Tuning a minibinder against a Bacillaceae helix-turn-helix protein

The starting design is a helical minibinder of 78 residues, which lays its first and third helices against a helix-turn-helix domain containing protein from Bacillaceae.

Target sequence: MPVYIAHDERNLDWWPDELERFRNLWNEGKSIFEMARLLKRPQVEIAIIILDQAEEGFIEQREGGIFGNDFKR

Starting design: SSSLLRFLFSIFLEFVQFYIEQNPEDAESVMEEVERIRELVDDEDADADDVIKAMRTFLMKLLRRSEKKKRRELARQQ

Predicted complex (target, then binder):
């Protein structure tokens, strides 16, 4: 079954377990580069899902922003 | 004005800064559009959904442009 986003409808691009994994990686402080690698998605899709999940209230601001713990490299 | 818009704008700015670091030749034009969006974020009368769409649309444009540039550079090295 394909995962799909139509316009800005977010209900079909990501499987529920993928979204939960995304939220966990965000809360763990993983960078957008690590998230793209671990979730096997291009950076543009990571950028969009961050905005989408933030808009919907499923993720909150974190220390280090989009780079997370890598901010201290 | 809302805390959500400011949070989304902070995310947007981080991606823009990352883009500019990799594409400094685009900095002036990119920052012109960023400032237009900042004005919308600060405008109490602006429709929040329209502002969010503007951020998303511009970010998608930048990230796709960055991907296209990287693909052209990789092809040139081969």
């Amino acid at each position: 079954m394909p995962v799909y986003i139509a316009h800005d409808e977010r209900n079909l691009d990501w499987w529920p377990d993928e979204l939960e994994r995304f939220r966990n990686l965000w809360n763990e402080g993983k960078s957008i580069f690590e998230m793209a690698r671990l979730l096997k998605r291009p950076q543009v899709e990571i950028a969009i899902i961050i905005l989408d999940q933030a808009e919907e209230g499923f993720i909150e601001q974190r220390e280090g922003g989009i780079f997370g713990n890598d901010f201290k490299r | 004005s809302s805390s959500l818009l400011r949070f989304l704008f902070s995310i947007f700015l981080e991606f823009v800064q990352f883009y500019i670091e990799q594409n400094p030749e685009d900095a002036e034009s990119v920052m012109e559009e960023v400032e237009r969006i900042r004005e919308l974020v600060d405008d109490e009368d602006a429709d929040a959904d329209d502002v969010i769409k503007a951020m998303r649309t511009f970010l998608m444009k930048l990230l796709r442009r960055s991907e296209k540039k990287k693909r052209r550079e990789l092809a040139r090295q081969q």

Along helix 1, the binder's Phe7, Leu8, Ile11, Phe15 and Phe18 cover a largely hydrophobic surface, while its Glu14 hydrogen-bonds to the backbone of a target loop. From helix 3, Met60 and Leu63 add nonpolar contacts, and Arg56 forms salt bridges with the target's Asp8 and Glu55. All structures and changes in binding described here are predictions, not measurements. Each design is made from, and compared with, the best one so far, called the baseline.

1. Mutating the binder's glutamate 14 to valine is predicted to make binding far worse. Glu14 lies against the target's Gly65 and Ile66 and hydrogen-bonds to the Ile66 backbone. With valine, no reliable binding arrangement emerges, plausibly because a short, nonpolar side chain cannot supply that bond.

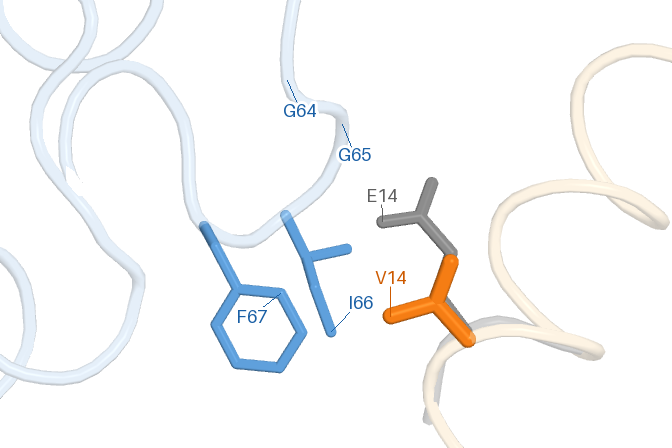
Glutamate 14 (gray) to valine (orange), overlaid on the earlier design's pose, with the target's Gly64, Gly65, Ile66 and Phe67 in blue. These views use one predicted model apiece and draw its polar contacts as dashes; a bond that most other predictions lack is treated as absent in the text.

2. With isoleucine 11 changed to leucine in helix 1, the design comes out behind in the prediction. Both side chains rest on the target's Ile50 and Leu51, so the contacts do not explain the difference. The branching of isoleucine may simply fit better.

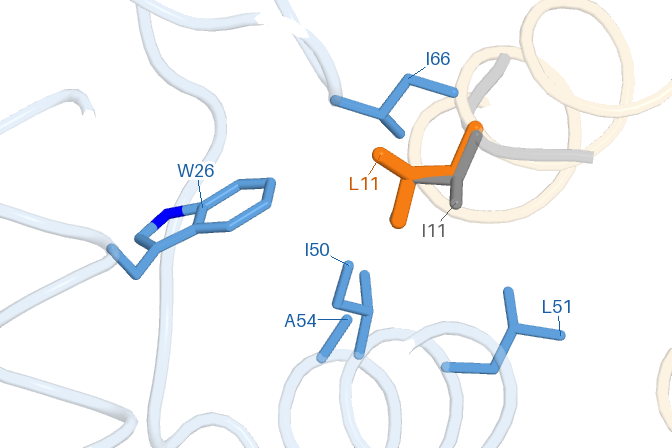
Isoleucine 11 to leucine, among the target's Trp26, Ile50, Leu51 and Ile66.

3. Phenylalanine 7 to leucine, glutamate 14 to lysine and phenylalanine 15 to tyrosine are together computed to be highly unfavorable. In the baseline, Phe7 meets the target's Ala54, Glu60 and Gln61, and Phe15 meets its Ile32, Ala47, Ile50 and Ile66. The mutant cannot be placed with confidence. A smaller side chain, a reversed charge by the loop or a hydroxyl in a nonpolar patch could each be responsible.

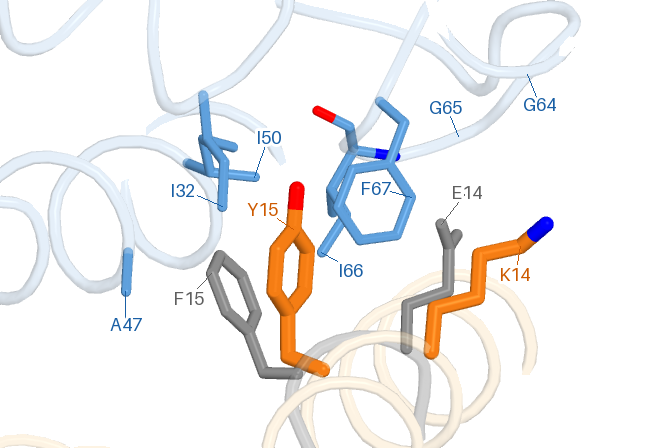
Phenylalanine 15 to tyrosine and glutamate 14 to lysine, overlaid on the earlier pose near the target's Ile32, Ala47, Ile50 and Ile66.

4. The design changing arginine 56 to histidine, in helix 3, is predicted to bind far worse. Arginine pairs with the target's acidic Asp8 and Glu55, whereas histidine leaves the binder's position uncertain. Shorter and mostly uncharged, it probably cannot maintain those salt bridges.

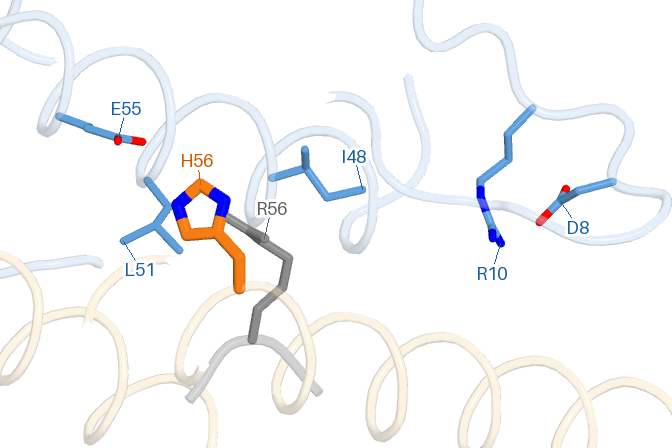
Arginine 56 to histidine, near the target's Asp8, Arg10 and Glu55.

5. Phenylalanine 15 to isoleucine is computed to be unfavorable. Where the ring spans the target's Ile32, Ala47, Ile50 and Ile66, isoleucine reaches only Ala47. The binder's Leu4 and Ile11 also lose touch with the target's Glu55 and Leu51, respectively. This site seems to need size and shape as well as hydrophobicity.

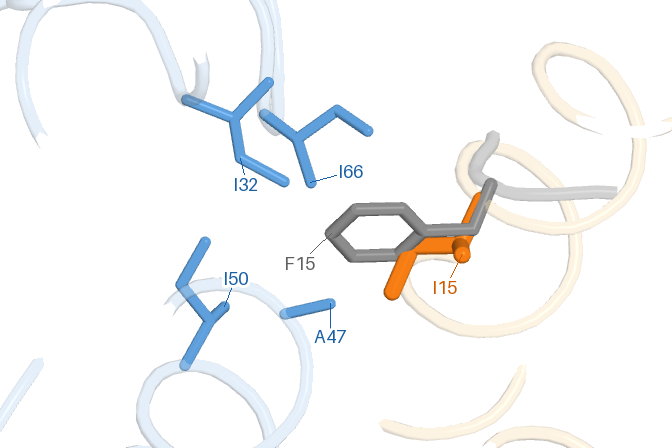
Phenylalanine 15 to isoleucine, with the target's Ile32, Ala47, Ile50 and Ile66.

6. Combining leucine 4 to glycine with leucine 8 to methionine puts the design far ahead in the prediction, and it becomes the baseline. Gly4 gives up leucine's contact with the target's Glu55, while Met8 keeps the target's Leu51, Ala54 and Glu55 as partners. Further along helix 1, Ile11 gains the target's Gly65 and Ile66, Glu14 loses Gly65, and Phe15 trades Ile50 and Ile66 for Gln43. Less bulk at position 4 and more flexibility at position 8 may let the helix settle differently, but this design cannot separate the two.

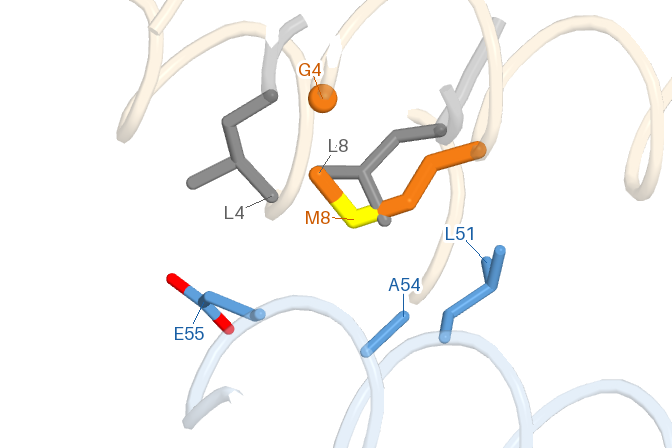
Leucine 8 to methionine and leucine 4 to glycine, beside the target's Leu51, Ala54 and Glu55.

7. Phenylalanine 7 to glutamine with phenylalanine 15 to valine is computed to be strongly unfavorable. In the new baseline, Phe7 lies on the target's Trp26, Ala54 and Gln61, and Phe15 on its Ile32, Gln43, Val44 and Ala47. Without these rings no convincing complex forms, probably because too much nonpolar surface is removed.

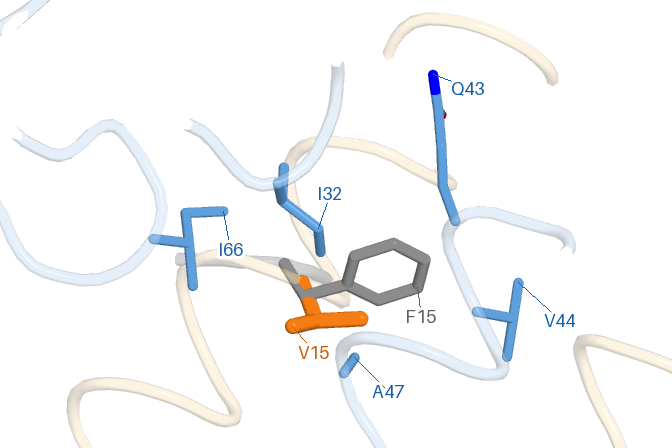
Phenylalanine 15 to valine, overlaid on the earlier pose among the target's Ile32, Gln43, Val44 and Ala47.

8. A design carrying isoleucine 11 to asparagine, leucine 59 to lysine and glutamate 67 to serine is predicted to bind far worse. Its placement is unresolved. In the baseline, Ile11 touches the target's Ile50, Leu51, Gly65 and Ile66, and Leu59 in helix 3 covers the target's Ala47, Ile48 and Leu51. Polar groups at these greasy sites are likelier causes than the loss of the binder's Glu67, which has no lasting target contact.

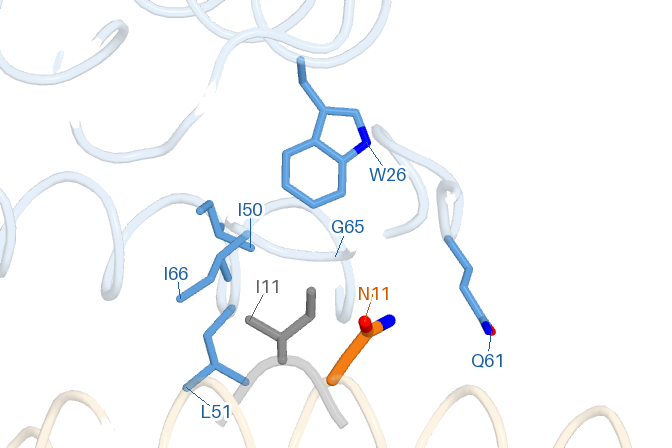
Isoleucine 11 to asparagine, with the target's Ile50, Leu51, Gly65 and Ile66.

9. Phenylalanine 7 to tyrosine, paired with leucine 59 to glutamine, comes out far behind in the prediction. No dependable pose is found. One mutation adds a hydroxyl to the ring near the target's Trp26, and the other offers an amide to the target's nonpolar Ile48 and Leu51. Either group could be costly to bury.

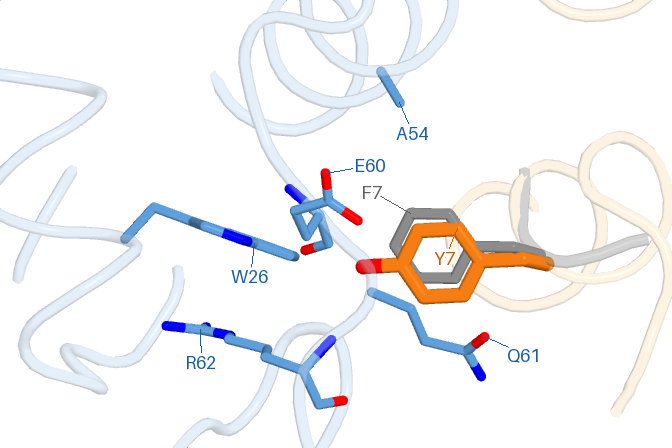
Phenylalanine 7 to tyrosine, overlaid on the earlier pose by the target's Trp26, Ala54 and Gln61.

10. Together, phenylalanine 7 to leucine, glutamate 14 to valine and methionine 60 to isoleucine are computed to be very unfavorable. Met60 rests on the target's Leu12 and Ile48 in the baseline, but the mutant's contacts cannot be assigned. Valine 14 was damaging alone in design 1 and may suffice here, so little follows about the other mutations.

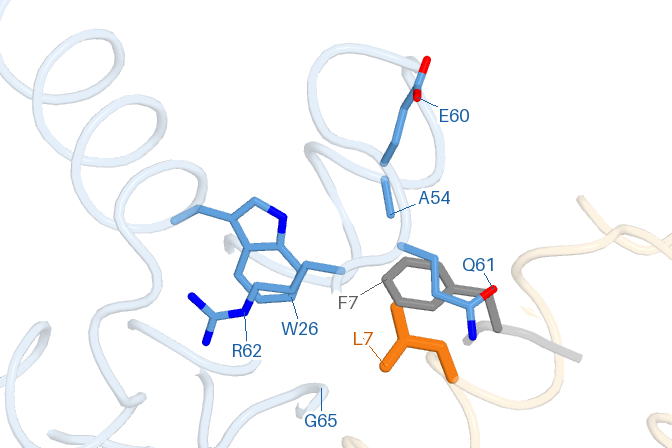
Phenylalanine 7 to leucine, near the target's Trp26, Ala54 and Gln61.

11. With leucine 59 changed to valine, the design is predicted to bind worse. The shorter side chain keeps the target's Leu51 but no longer reaches Ala47 or Ile48. Helix 1 shifts its contacts too: Phe7 loses the target's Trp26 and Ile11 leaves the loop around the target's Ile66, although Glu14, Phe15 and Phe18 gain contacts there. Leucine's length may help seat both helices.

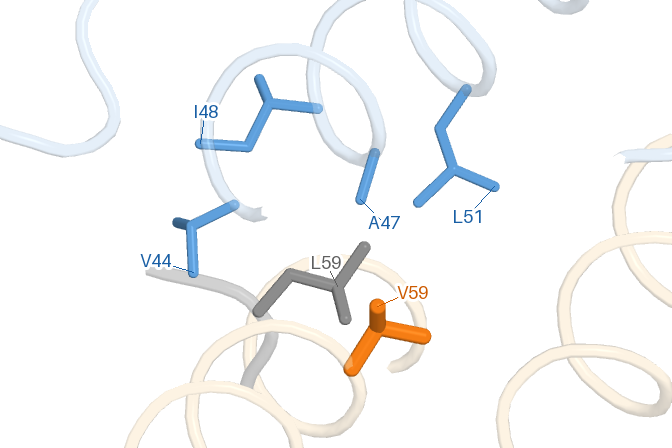
Leucine 59 to valine, facing the target's Val44, Ala47, Ile48 and Leu51.

12. Glutamate 14 to isoleucine, leucine 62 to methionine and leucine 63 to methionine leave the design far behind in the prediction. No clear binding mode remains. In the baseline, Leu62 only grazes the target's Val44, while Leu63 sits on its Pro42 and Val44. Losing the hydrogen bond at position 14 is again a likely cause, though the methionines may contribute.

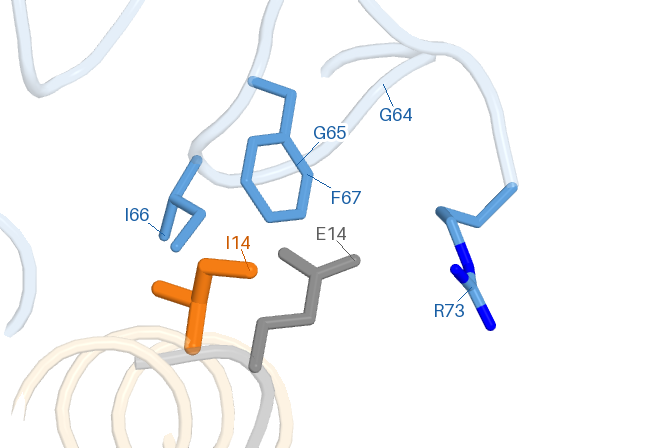
Glutamate 14 to isoleucine, overlaid on the earlier pose beside the target's Gly64, Gly65, Ile66 and Phe67.

13. Phenylalanine 7 to tryptophan is computed to be favorable and joins the baseline. Tryptophan keeps the same target partners, Trp26, Ala54 and Gln61, and its larger ring may cover them more fully. Elsewhere, the binder's Arg56 gains the target's Asp52, while Ile11 and Leu59 lose the target's Ile50 and Leu51, respectively, so contacts alone do not settle the reason.

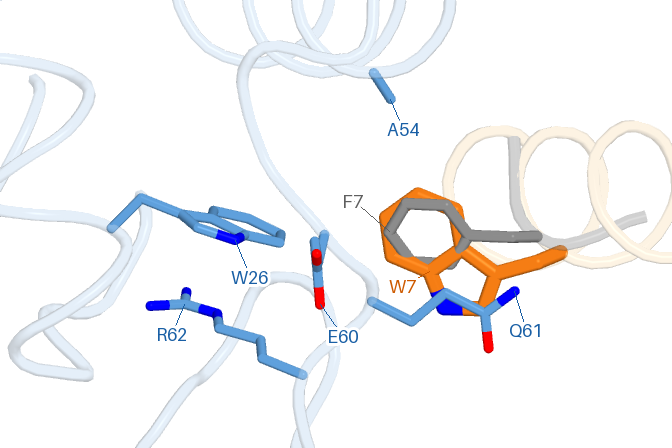
Phenylalanine 7 to tryptophan, with the target's Trp26, Ala54 and Gln61.

14. Returning methionine 8 to leucine comes out behind in the prediction. Methionine spans the target's Leu51, Ala54 and Glu55, but leucine now touches only Leu51. The binder's Leu59 regains that same residue, while Arg56 loses the target's Asp52. Methionine's unbranched reach seems useful, which suggests that it contributed to the gain in design 6.

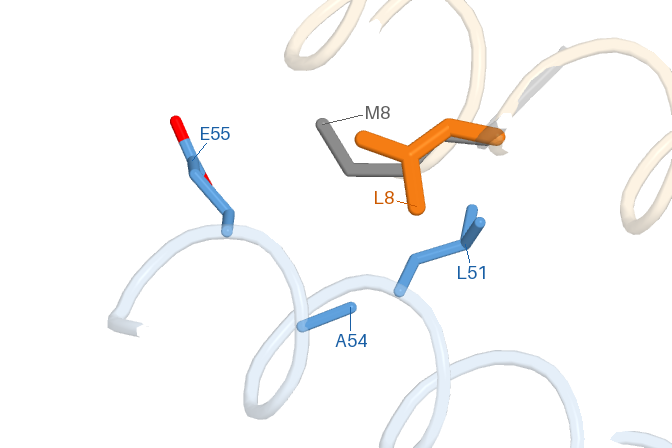
Methionine 8 to leucine, against the target's Leu51, Ala54 and Glu55.

15. The design with leucine 63 mutated to phenylalanine is predicted to bind far worse. Both side chains contact the target's Pro42 and Val44, but the binder's Glu14 and Arg56 lose the target's Phe67 and Asp52, respectively. The bulky ring may nudge the binder out of position, though these modest changes do not fully explain so large an effect.

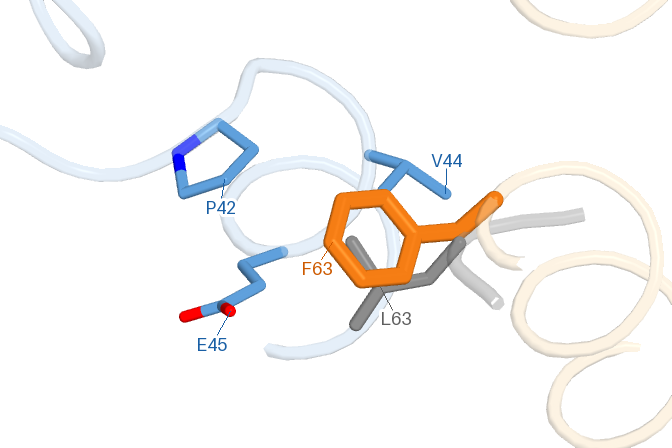
Leucine 63 to phenylalanine, beside the target's Pro42, Val44 and Glu45.

16. Glycine 4 to histidine, glutamate 14 to glutamine and phenylalanine 18 to leucine together come out ahead in the prediction, and all are kept. Gly4 only brushes the target's Gln61, whereas His4 rests on the target's Ala54 and hydrogen-bonds to its backbone. Gln14 retains the bond to the target's Ile66 backbone, adds one to that of Gly64 and touches Gly65, perhaps because an amide can both donate and accept hydrogen bonds. Leu18 keeps the target's Phe33 but leaves its Gln43, which now hydrogen-bonds to the binder's Gln22. No single mutation can be given the credit.

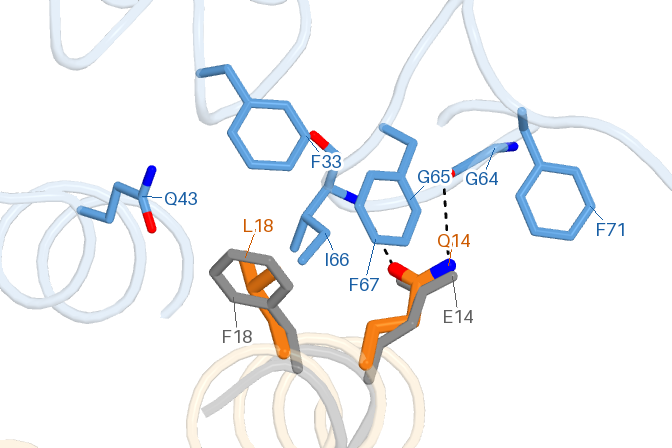
Glutamate 14 to glutamine and phenylalanine 18 to leucine, with the target's Phe33, Gln43, Gly64, Ile66 and Phe67.

Design 16 is the best overall and is predicted to bind far better than the start, with a confidently modelled interface. It differs from the starting design at His4, Trp7, Met8, Gln14 and Leu18.

Final design: SSSHLRWMFSIFLQFVQLYIEQNPEDAESVMEEVERIRELVDDEDADADDVIKAMRTFLMKLLRRSEKKKRRELARQQ

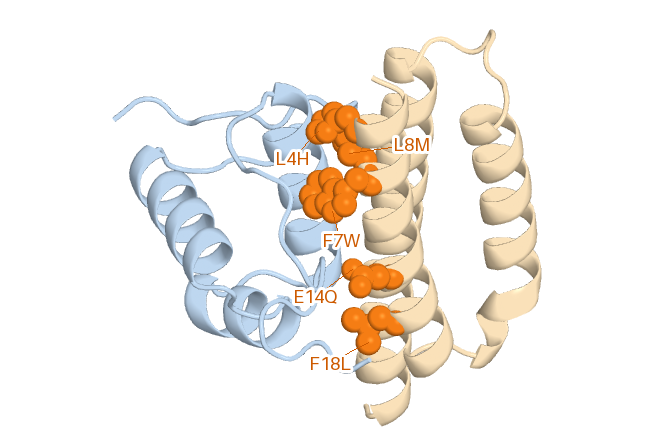
The final complex, with the target in pale blue, the binder in pale orange and the side chains that differ from the start as orange spheres.

Against this target, the predictions favor a closely fitted hydrophobic face. On the binder's helix 1, that means tryptophan at 7, methionine at 8, isoleucine at 11 and phenylalanine at 15. On helix 3, it means leucines at 59 and 63, alongside Met60, which was never varied alone. The predictions also favor polar anchors: glutamine or glutamate at 14 to bond with the target's loop backbone, and arginine at 56 to meet the acidic patch around the target's Glu55. The binder's His4, Gln14 and Leu18 are supported as an improvement only as a group.

The clearest things to avoid are a nonpolar residue at 14, histidine in place of the charge at 56, smaller branched side chains at 15 or 59, and phenylalanine at 63. Polar replacements at 7, 11, 15 and 59 also fare poorly in the predictions, although they appear only in combination with other mutations.